Client: Which surface does this minibinder cover? The target is inosine-5'-monophosphate dehydrogenase from Pseudomonadota, possibly just one domain of it.

Target sequence: MNIQQVVENRKRDVPKISLTDNVHETVRLFSRNSYKAAVVVDENQALCGIVTEHDLVRCLGDDGEQAKRASVEDIMTLDLVVCTPSTSVQEAMRLMSEHKVHHLPVVDESGHMRGFVSMMEVMVSFVEST

Starting binder: MRPRRRAPAELRAALYRFAAELYPDLKERPEGDAEVFITERGYAQVRVPSPNDPNSSSYYIVRLRDFRRRRRRRRRQ

Predicted structure:
Amino acid sequence: MNIQQVVENRKRDVPKISLTDNVHETVRLFSRNSYKAAVVVDENQALCGIVTEHDLVRCLGDDGEQAKRASVEDIMTLDLVVCTPSTSVQEAMRLMSEHKVHHLPVVDESGHMRGFVSMMEVMVSFVEST
Amino acid sequence: MRPRRRAPAELRAALYRFAAELYPDLKERPEGDAEVFITERGYAQVRVPSPNDPNSSSYYIVRLRDFRRRRRRRRRQ
Repeated sequence: MNIQQVVENRKRDVPKISLTDNVHETVRLFSRNSYKAAVVVDENQALCGIVTEHDLVRCLGDDGEQAKRASVEDIMTLDLVVCTPSTSVQEAMRLMSEHKVHHLPVVDESGHMRGFVSMMEVMVSFVEST
Repeated sequence: MRPRRRAPAELRAALYRFAAELYPDLKERPEGDAEVFITERGYAQVRVPSPNDPNSSSYYIVRLRDFRRRRRRRRRQ
């Protein structure tokens, strides 16, 4: 089983935010949609970074009211672990455990976003396939 | 439109080295396998395959405005 199958079985919107969004808008989006993380993209859907709840909490804790006006590009994580549609479920779980991350962006060789998968989603897909 | 393009050959090594200054763990990765891409909004993506799986990669993302500012200071020296 590979990540392409996980993404195809989900057939849902990737949690995405725009590079130009601010923290205030992002917190509301996370709250309304119960996101734990989202990919940050530009207008061509190029991967620019990711934002997690941890990033948002850190920003609000450090900067208070000024944090609301900060842009996502100022707080996002830029050193990422990324997988492809061909990545196996077992390897995706290993990567997330080794790098201590809970989500993986899925990007094909052309640079197109194919998905954004969580550890839970990968684990559930693996269990249901066995 | 494509989300990214390969960095011009004359800039590839400079972008890689700039990323390695920001992300020291990049120096522990195979430089020869690194690919460098540029996005429309002025980001560079330094993509390095994972040591144990060619189907996954690490990305190290830098802002081109920071890279250009760094190069201007080096030209003065």

Consultant: It covers the target's strand from Asp79 to Cys83 and the loops around it. The binder's third strand pairs with target Leu78, Leu80 and Val82, while its N-terminus lies near target Gly111. All structures and effects on binding here are computed judgments of a modelled interface, not measurements.

Client: If p.Asp53Gly goes into the binder, is the complex predicted to be more or less stable?

Consultant: More stable. Asp53, in a binder loop, sits against target Glu91, bringing two negative charges together. Glycine hardly reaches Glu91, so the gain probably comes from relieving repulsion. Binder Tyr59 also picks up contact with target Leu47. This mutant becomes the best design so far.

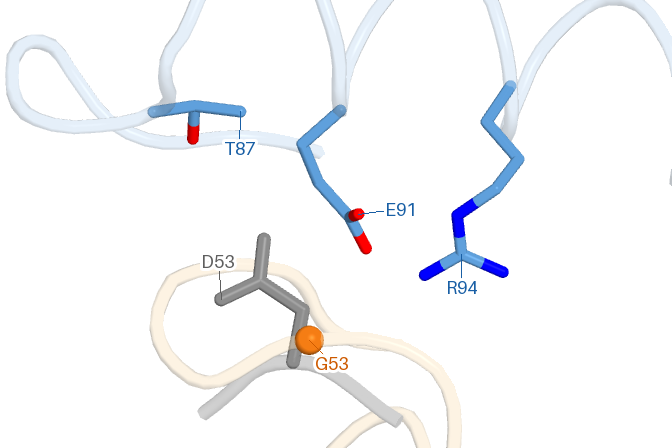
The p.Asp53Gly site with target Thr87, Glu91 and Arg94; close-ups show old side chains in gray, new ones in orange and target residues in blue. Here and below, any dashes link polar atoms that lie close in one sampled model; the text counts only contacts that most of the models share.

Client: Is the target expected to be bound less tightly after p.Ile61Thr?

Consultant: Yes, far less tightly. Ile61, on the binder's third strand, rests against target Cys48 and Leu78 and shares a backbone hydrogen bond with Leu78. With threonine, no reliable binding pose emerges. A smaller, polar side chain presumably suits this greasy patch poorly, and isoleucine stays.

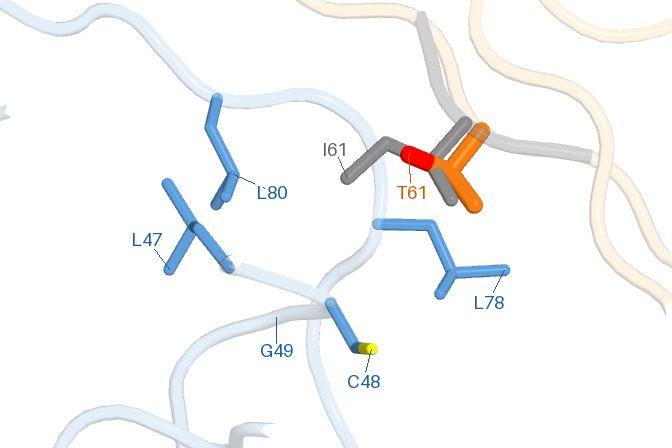
The p.Ile61Thr site with target Leu47, Cys48, Leu78 and Leu80.

Client: True or false: p.Arg47Asn, p.Asn52Val and p.Tyr59Lys together strengthen predicted binding.

Consultant: False; it gets much weaker. Binder Arg47 forms a salt bridge with target Glu109, Asn52 hydrogen-bonds to target Glu98, and Tyr59 covers target Leu47 and Val82. The mutant cannot be placed with confidence and is dropped. Lysine among nonpolar residues looks unfavorable, but any of the three mutations could be responsible.

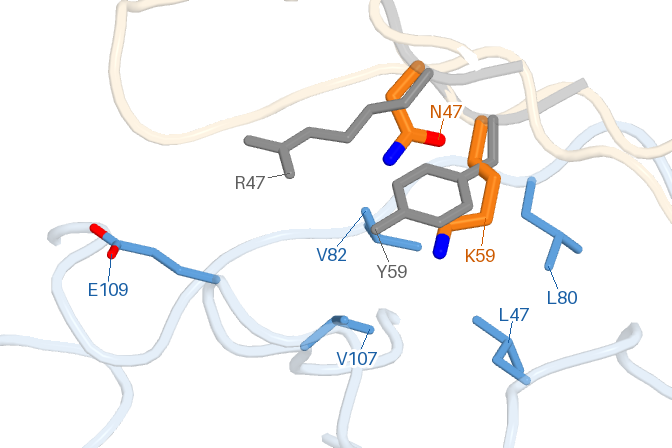
The p.Tyr59Lys and p.Arg47Asn sites with target Leu47, Leu80, Val82 and Glu109.

Client: Does p.Ser58Arg make the modelled complex more or less stable?

Consultant: More stable. Ser58, on the binder's third strand, only grazes target Leu80. Arginine reaches target Asp79 for a salt bridge and lies against Val81, plausibly using both its charged tip and its long hydrocarbon stem. Although binder Asp25 now comes near the similarly charged Asp79, this is the new best design so far.

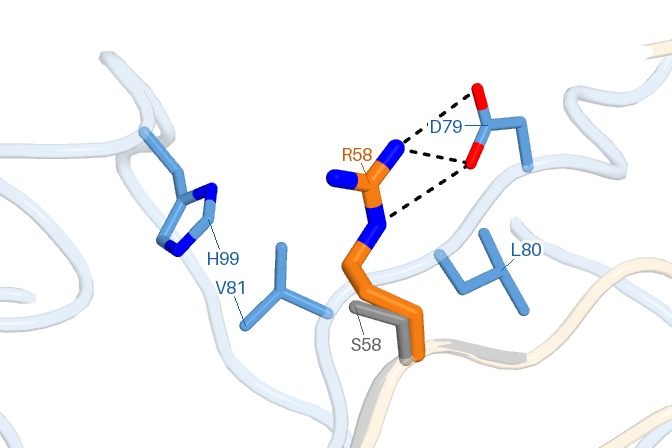
The p.Ser58Arg site with target Asp79, Leu80, Val81 and His99.

Client: Do p.Gln45Phe and p.Arg63His together loosen the predicted hold on the target?

Consultant: Yes, greatly. Gln45, on the binder's second strand, hydrogen-bonds to the backbone of target Leu47, while binder Arg63 touches target Glu73 and forms a salt bridge with Asp74. Phenylalanine cannot make that hydrogen bond, and histidine is shorter and mostly uncharged. Either may explain why no dependable pose remains, and neither is kept.

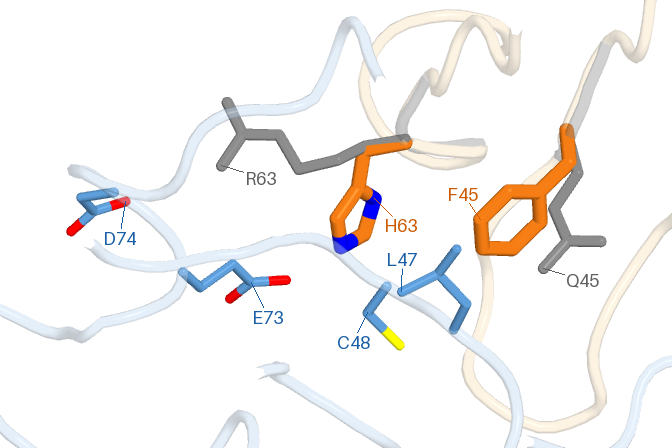
The p.Arg63His and p.Gln45Phe mutant laid onto the earlier design's pose, with target Leu47, Cys48, Glu73 and Asp74.

Client: True or false: p.Ser57Ala improves computed binding.

Consultant: False; it is essentially unchanged. Binder residue 57 pairs with target Val82 through its backbone, which alanine does just as well, so the hydroxyl seems dispensable. The salt bridge from binder Arg47 to target Glu109 also disappears without evident cost. Serine stays.

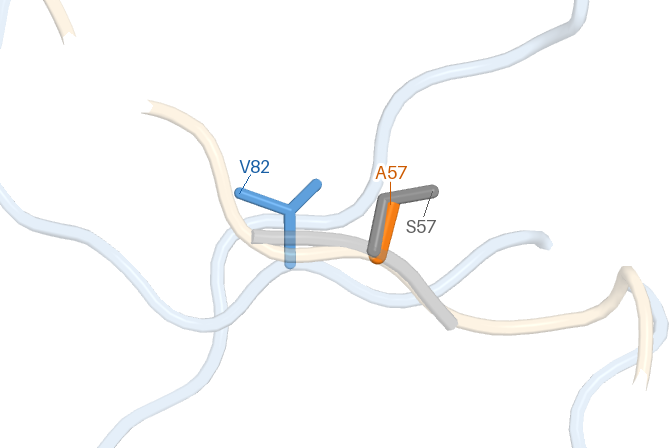
The p.Ser57Ala site with target Val82.

Client: With p.Gln45Asp, p.Tyr60Glu and p.Arg65Asp, should we expect a more or less stable complex?

Consultant: Much less stable. The mutations replace the binder's glutamine that bonds to target Leu47, the tyrosine lying against target Asp79 and the arginine paired with target Glu73. No convincing pose is found. Three new negative charges facing an acidic surface suggest repulsion, though their separate effects are unknown. The mutant is set aside.

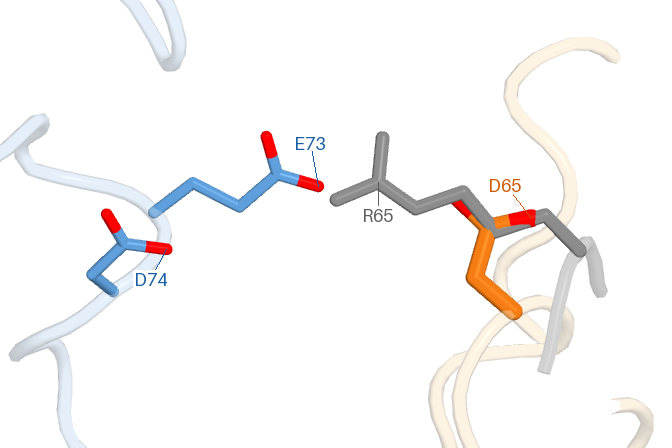
The p.Arg65Asp site with target Glu73 and Asp74.

Client: Is the target predicted to be held less tightly after p.Ala9Pro and p.Ser50Asp?

Consultant: No, about equally tightly. Position 9, in the binder's first helix, has no lasting target contact as either residue. Loop residue Ser50 just brushes target Leu95, whereas aspartate hydrogen-bonds to target His99. That extra bond brings the pair no clear benefit, so neither mutation is carried forward.

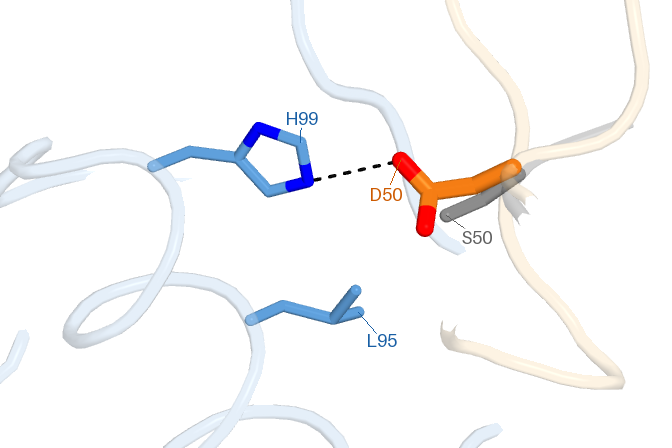
The p.Ser50Asp site with target Leu95 and His99.

Client: True or false: p.Ile61Val strengthens binding in the prediction.

Consultant: False; binding gets much weaker. Binder Ile61 at this point touches target Leu47, Cys48 and Leu78. Valine keeps the backbone bond and contact with Leu78 but misses the other two, and binder Tyr59 loses Leu47 as well. Valine is nonpolar and only one carbon shorter, so reach appears to matter along with greasiness. Isoleucine stays.

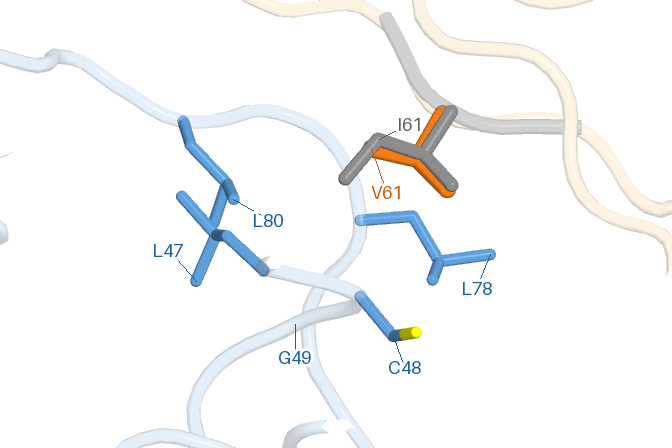
The p.Ile61Val site with target Leu47, Cys48, Leu78 and Leu80.

Client: Would p.Gln45Leu with p.Tyr59Ile raise or lower the complex's predicted stability?

Consultant: Lower it sharply, leaving no trustworthy pose. Leucine cannot supply binder Gln45's hydrogen bond to the target Leu47 backbone, and isoleucine lacks the broad ring that binder Tyr59 lays over target Leu47 and Val82. Nonpolar character alone seems insufficient for this pair, although I cannot divide the blame. Both mutations are discarded.

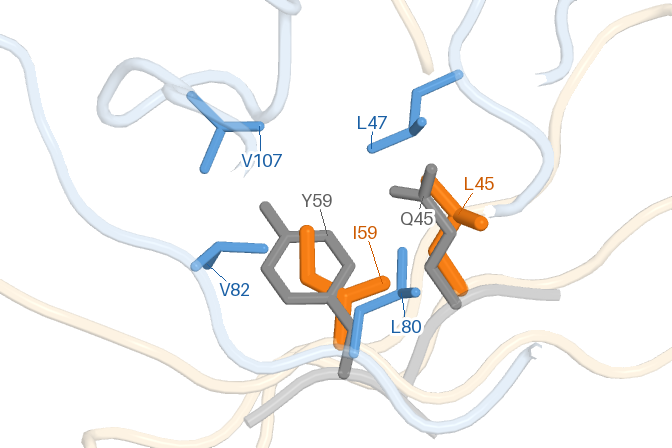
The p.Tyr59Ile and p.Gln45Leu sites with target Leu47, Leu80, Val82 and Val107.

Client: Is modelled binding less tight after p.Arg2Pro, p.Ser56Ala and p.Ser57Ala?

Consultant: No, tighter, and all three enter the best design so far. Their contacts hardly change: binder residue 2 still skims target Asn44, residue 56 rests on Leu95, and residue 57 pairs with Val82. Elsewhere, the binder's links to target Glu109 through Arg47 and Glu98 through Asn52 vanish, so contacts do not explain the gain. Alanine may suit Leu95 better than serine does, but only p.Ser57Ala has been seen alone, with little effect.

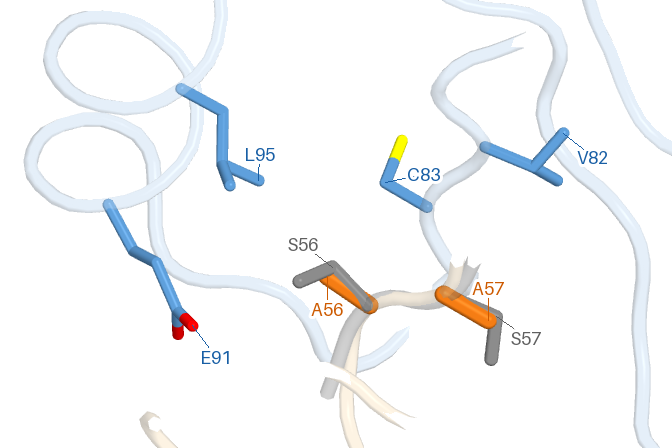
The p.Ser56Ala and p.Ser57Ala sites with target Val82, Cys83, Glu91 and Leu95.

Client: True or false: p.Asp25Asn plus p.Tyr43Leu strengthens predicted binding.

Consultant: True, it improves. Tyr43, on the binder's second strand, touches target Leu19, Glu73 and Met76 and hydrogen-bonds to Glu73. Leucine instead settles against Leu19 and Cys48, while binder Ile61 leaves Cys48. Binder residue 25, in a helix, makes no consistent contact either way. A snugger nonpolar fit or one less negative charge could be helping. The pair joins the best design so far.

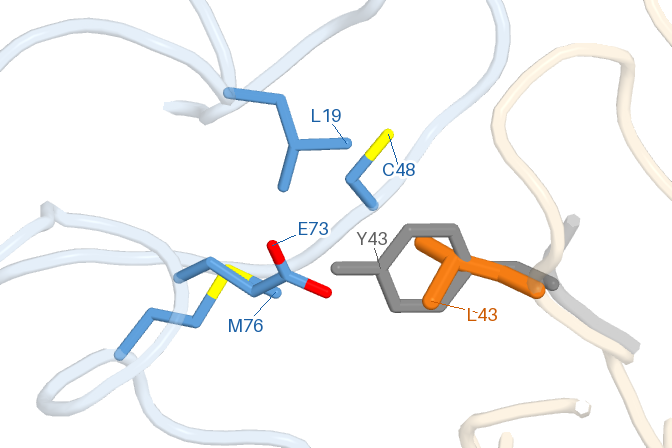
The p.Tyr43Leu site with target Leu19, Cys48, Glu73 and Met76.

Client: If p.Arg41Ser goes in, is the computed complex more or less stable?

Consultant: About equally stable. Arg41, in a binder loop, lies along target Leu19, Asp42 and Glu43, with a salt bridge to Glu43. Serine touches only Asp42 and hydrogen-bonds to it. That bond may compensate, or the salt bridge may contribute little. Arginine is retained.

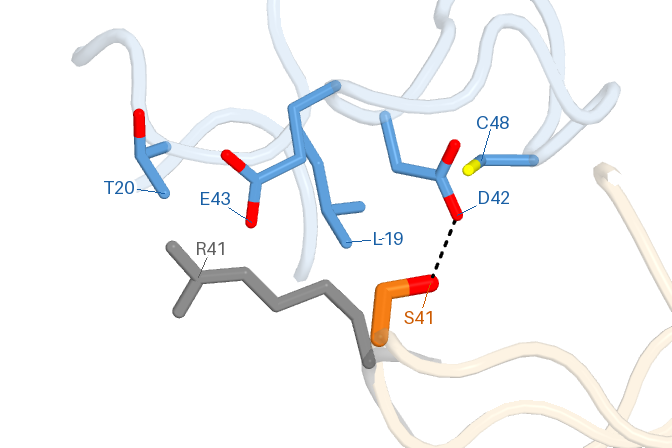
The p.Arg41Ser site with target Leu19, Thr20, Asp42, Glu43 and Cys48.

Client: Is the target expected to be bound less tightly with p.Pro3Ala, p.Glu40Ala and p.Arg41Ser combined?

Consultant: No, about as tightly. Alanine at binder position 3 keeps proline's contacts with target Ala46, Gly111 and His112. Position 40 barely meets the target either way, and Ser41 again bonds to target Asp42. These loop positions appear tolerant, but none of the mutations is adopted.

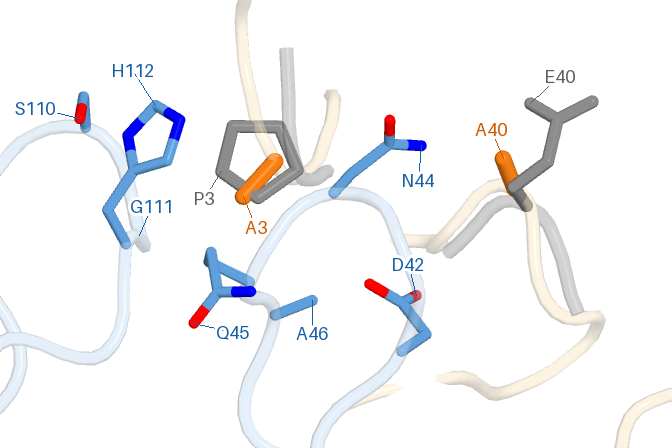
The p.Pro3Ala and p.Glu40Ala sites with target Asp42, Asn44, Ala46, Gly111 and His112.

Client: True or false: p.Tyr23His tightens binding in the model.

Consultant: False; binding barely changes. Tyr23, in a binder loop, leans on target Asp79, and histidine leans on neighboring Leu78 instead. Binder Ile61 also regains target Cys48. Either ring seems adequate here, and tyrosine stays.

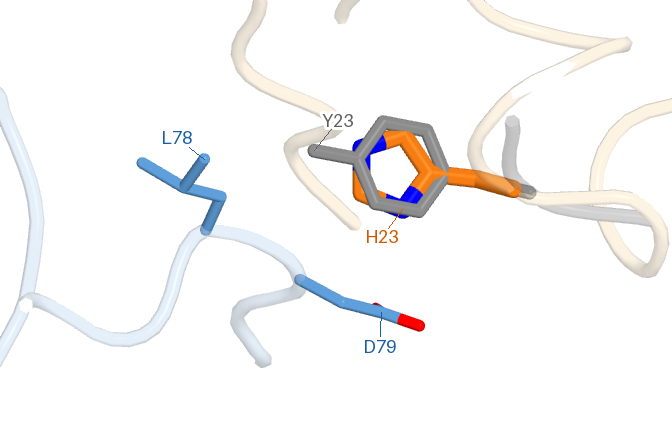
The p.Tyr23His site with target Leu78 and Asp79.

Client: In the present background, does p.Ile61Thr make the predicted complex more or less stable?

Consultant: Less stable, though the drop is smaller than before. Threonine keeps isoleucine's backbone pairing and contact with target Leu78, and even adds a hydrogen bond to that residue's backbone. However, binder Leu43 loses target Leu19, and binder Arg4 loses its bond to target Glu109. As with valine, a shorter side chain probably supports the surrounding packing less well. Isoleucine stays.

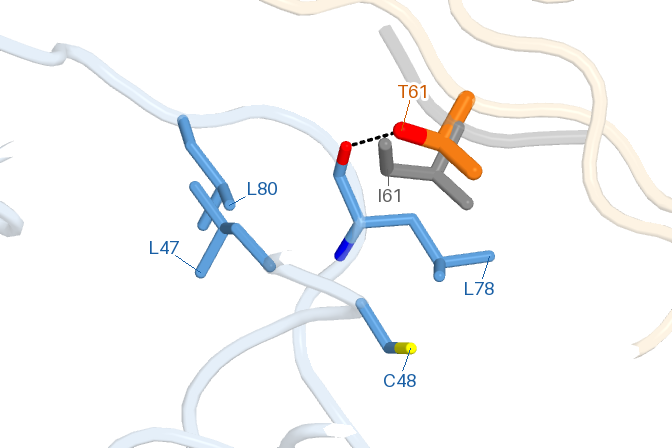
The p.Ile61Thr site with target Leu47, Cys48, Leu78 and Leu80.

Client: Do p.Met1Gly and p.Asn52Arg leave the target less tightly bound in the prediction?

Consultant: No, about equally tightly. Binder residue 1 scarcely touches target Asn44 either way. Loop residue Asn52 now only brushes target Glu98; arginine forms a salt bridge with it but also approaches target Arg94. Attraction and repulsion may cancel, and neither mutation is kept.

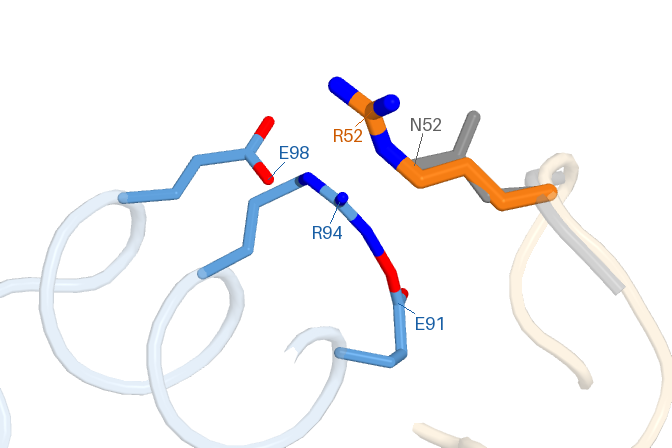
The p.Asn52Arg site with target Glu91, Arg94 and Glu98.

Client: Which design comes out best overall?

Consultant: The one carrying p.Arg2Pro, p.Asp25Asn, p.Tyr43Leu, p.Asp53Gly, p.Ser56Ala, p.Ser57Ala and p.Ser58Arg. Its modelled interface is confident, and its predicted binding is far better than the starting design's.

Its sequence: MPPRRRAPAELRAALYRFAAELYPNLKERPEGDAEVFITERGLAQVRVPSPNGPNAARYYIVRLRDFRRRRRRRRRQ

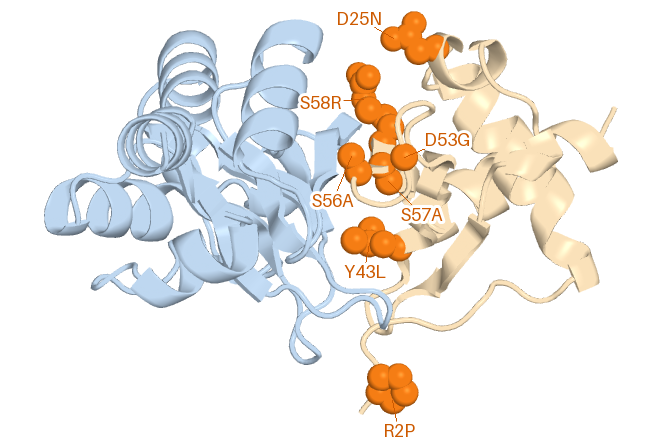
The whole final complex, with the target in pale blue, the binder in pale orange and side chains that differ from the start as orange spheres.

Client: So what does this target want from a binder?

Consultant: The predictions favor a strand whose backbone pairs with target Leu78, Leu80 and Val82 through binder positions 61, 59 and 57. Position 61 prefers isoleucine to the shorter valine or threonine. At 58, arginine suits target Asp79 and Val81, and at 53, glycine is favored over an acid beside target Glu91.

They also favor keeping binder Tyr59's ring over target Leu47 and Val82, Gln45's hydrogen bond to the Leu47 backbone, and Tyr60 and Arg63 against the acidic residues, though these change only in combinations. Leucine at 43 and alanine at 56, each facing nonpolar target residues, likewise come from combined mutants. Binder positions 3, 23 and 41 allow some variation, and extra polar bonds from 50 or 52 bring no clear gain. Above all, the predictions argue against shrinking binder residue 61 or placing negative charge beside the target's acidic side chains.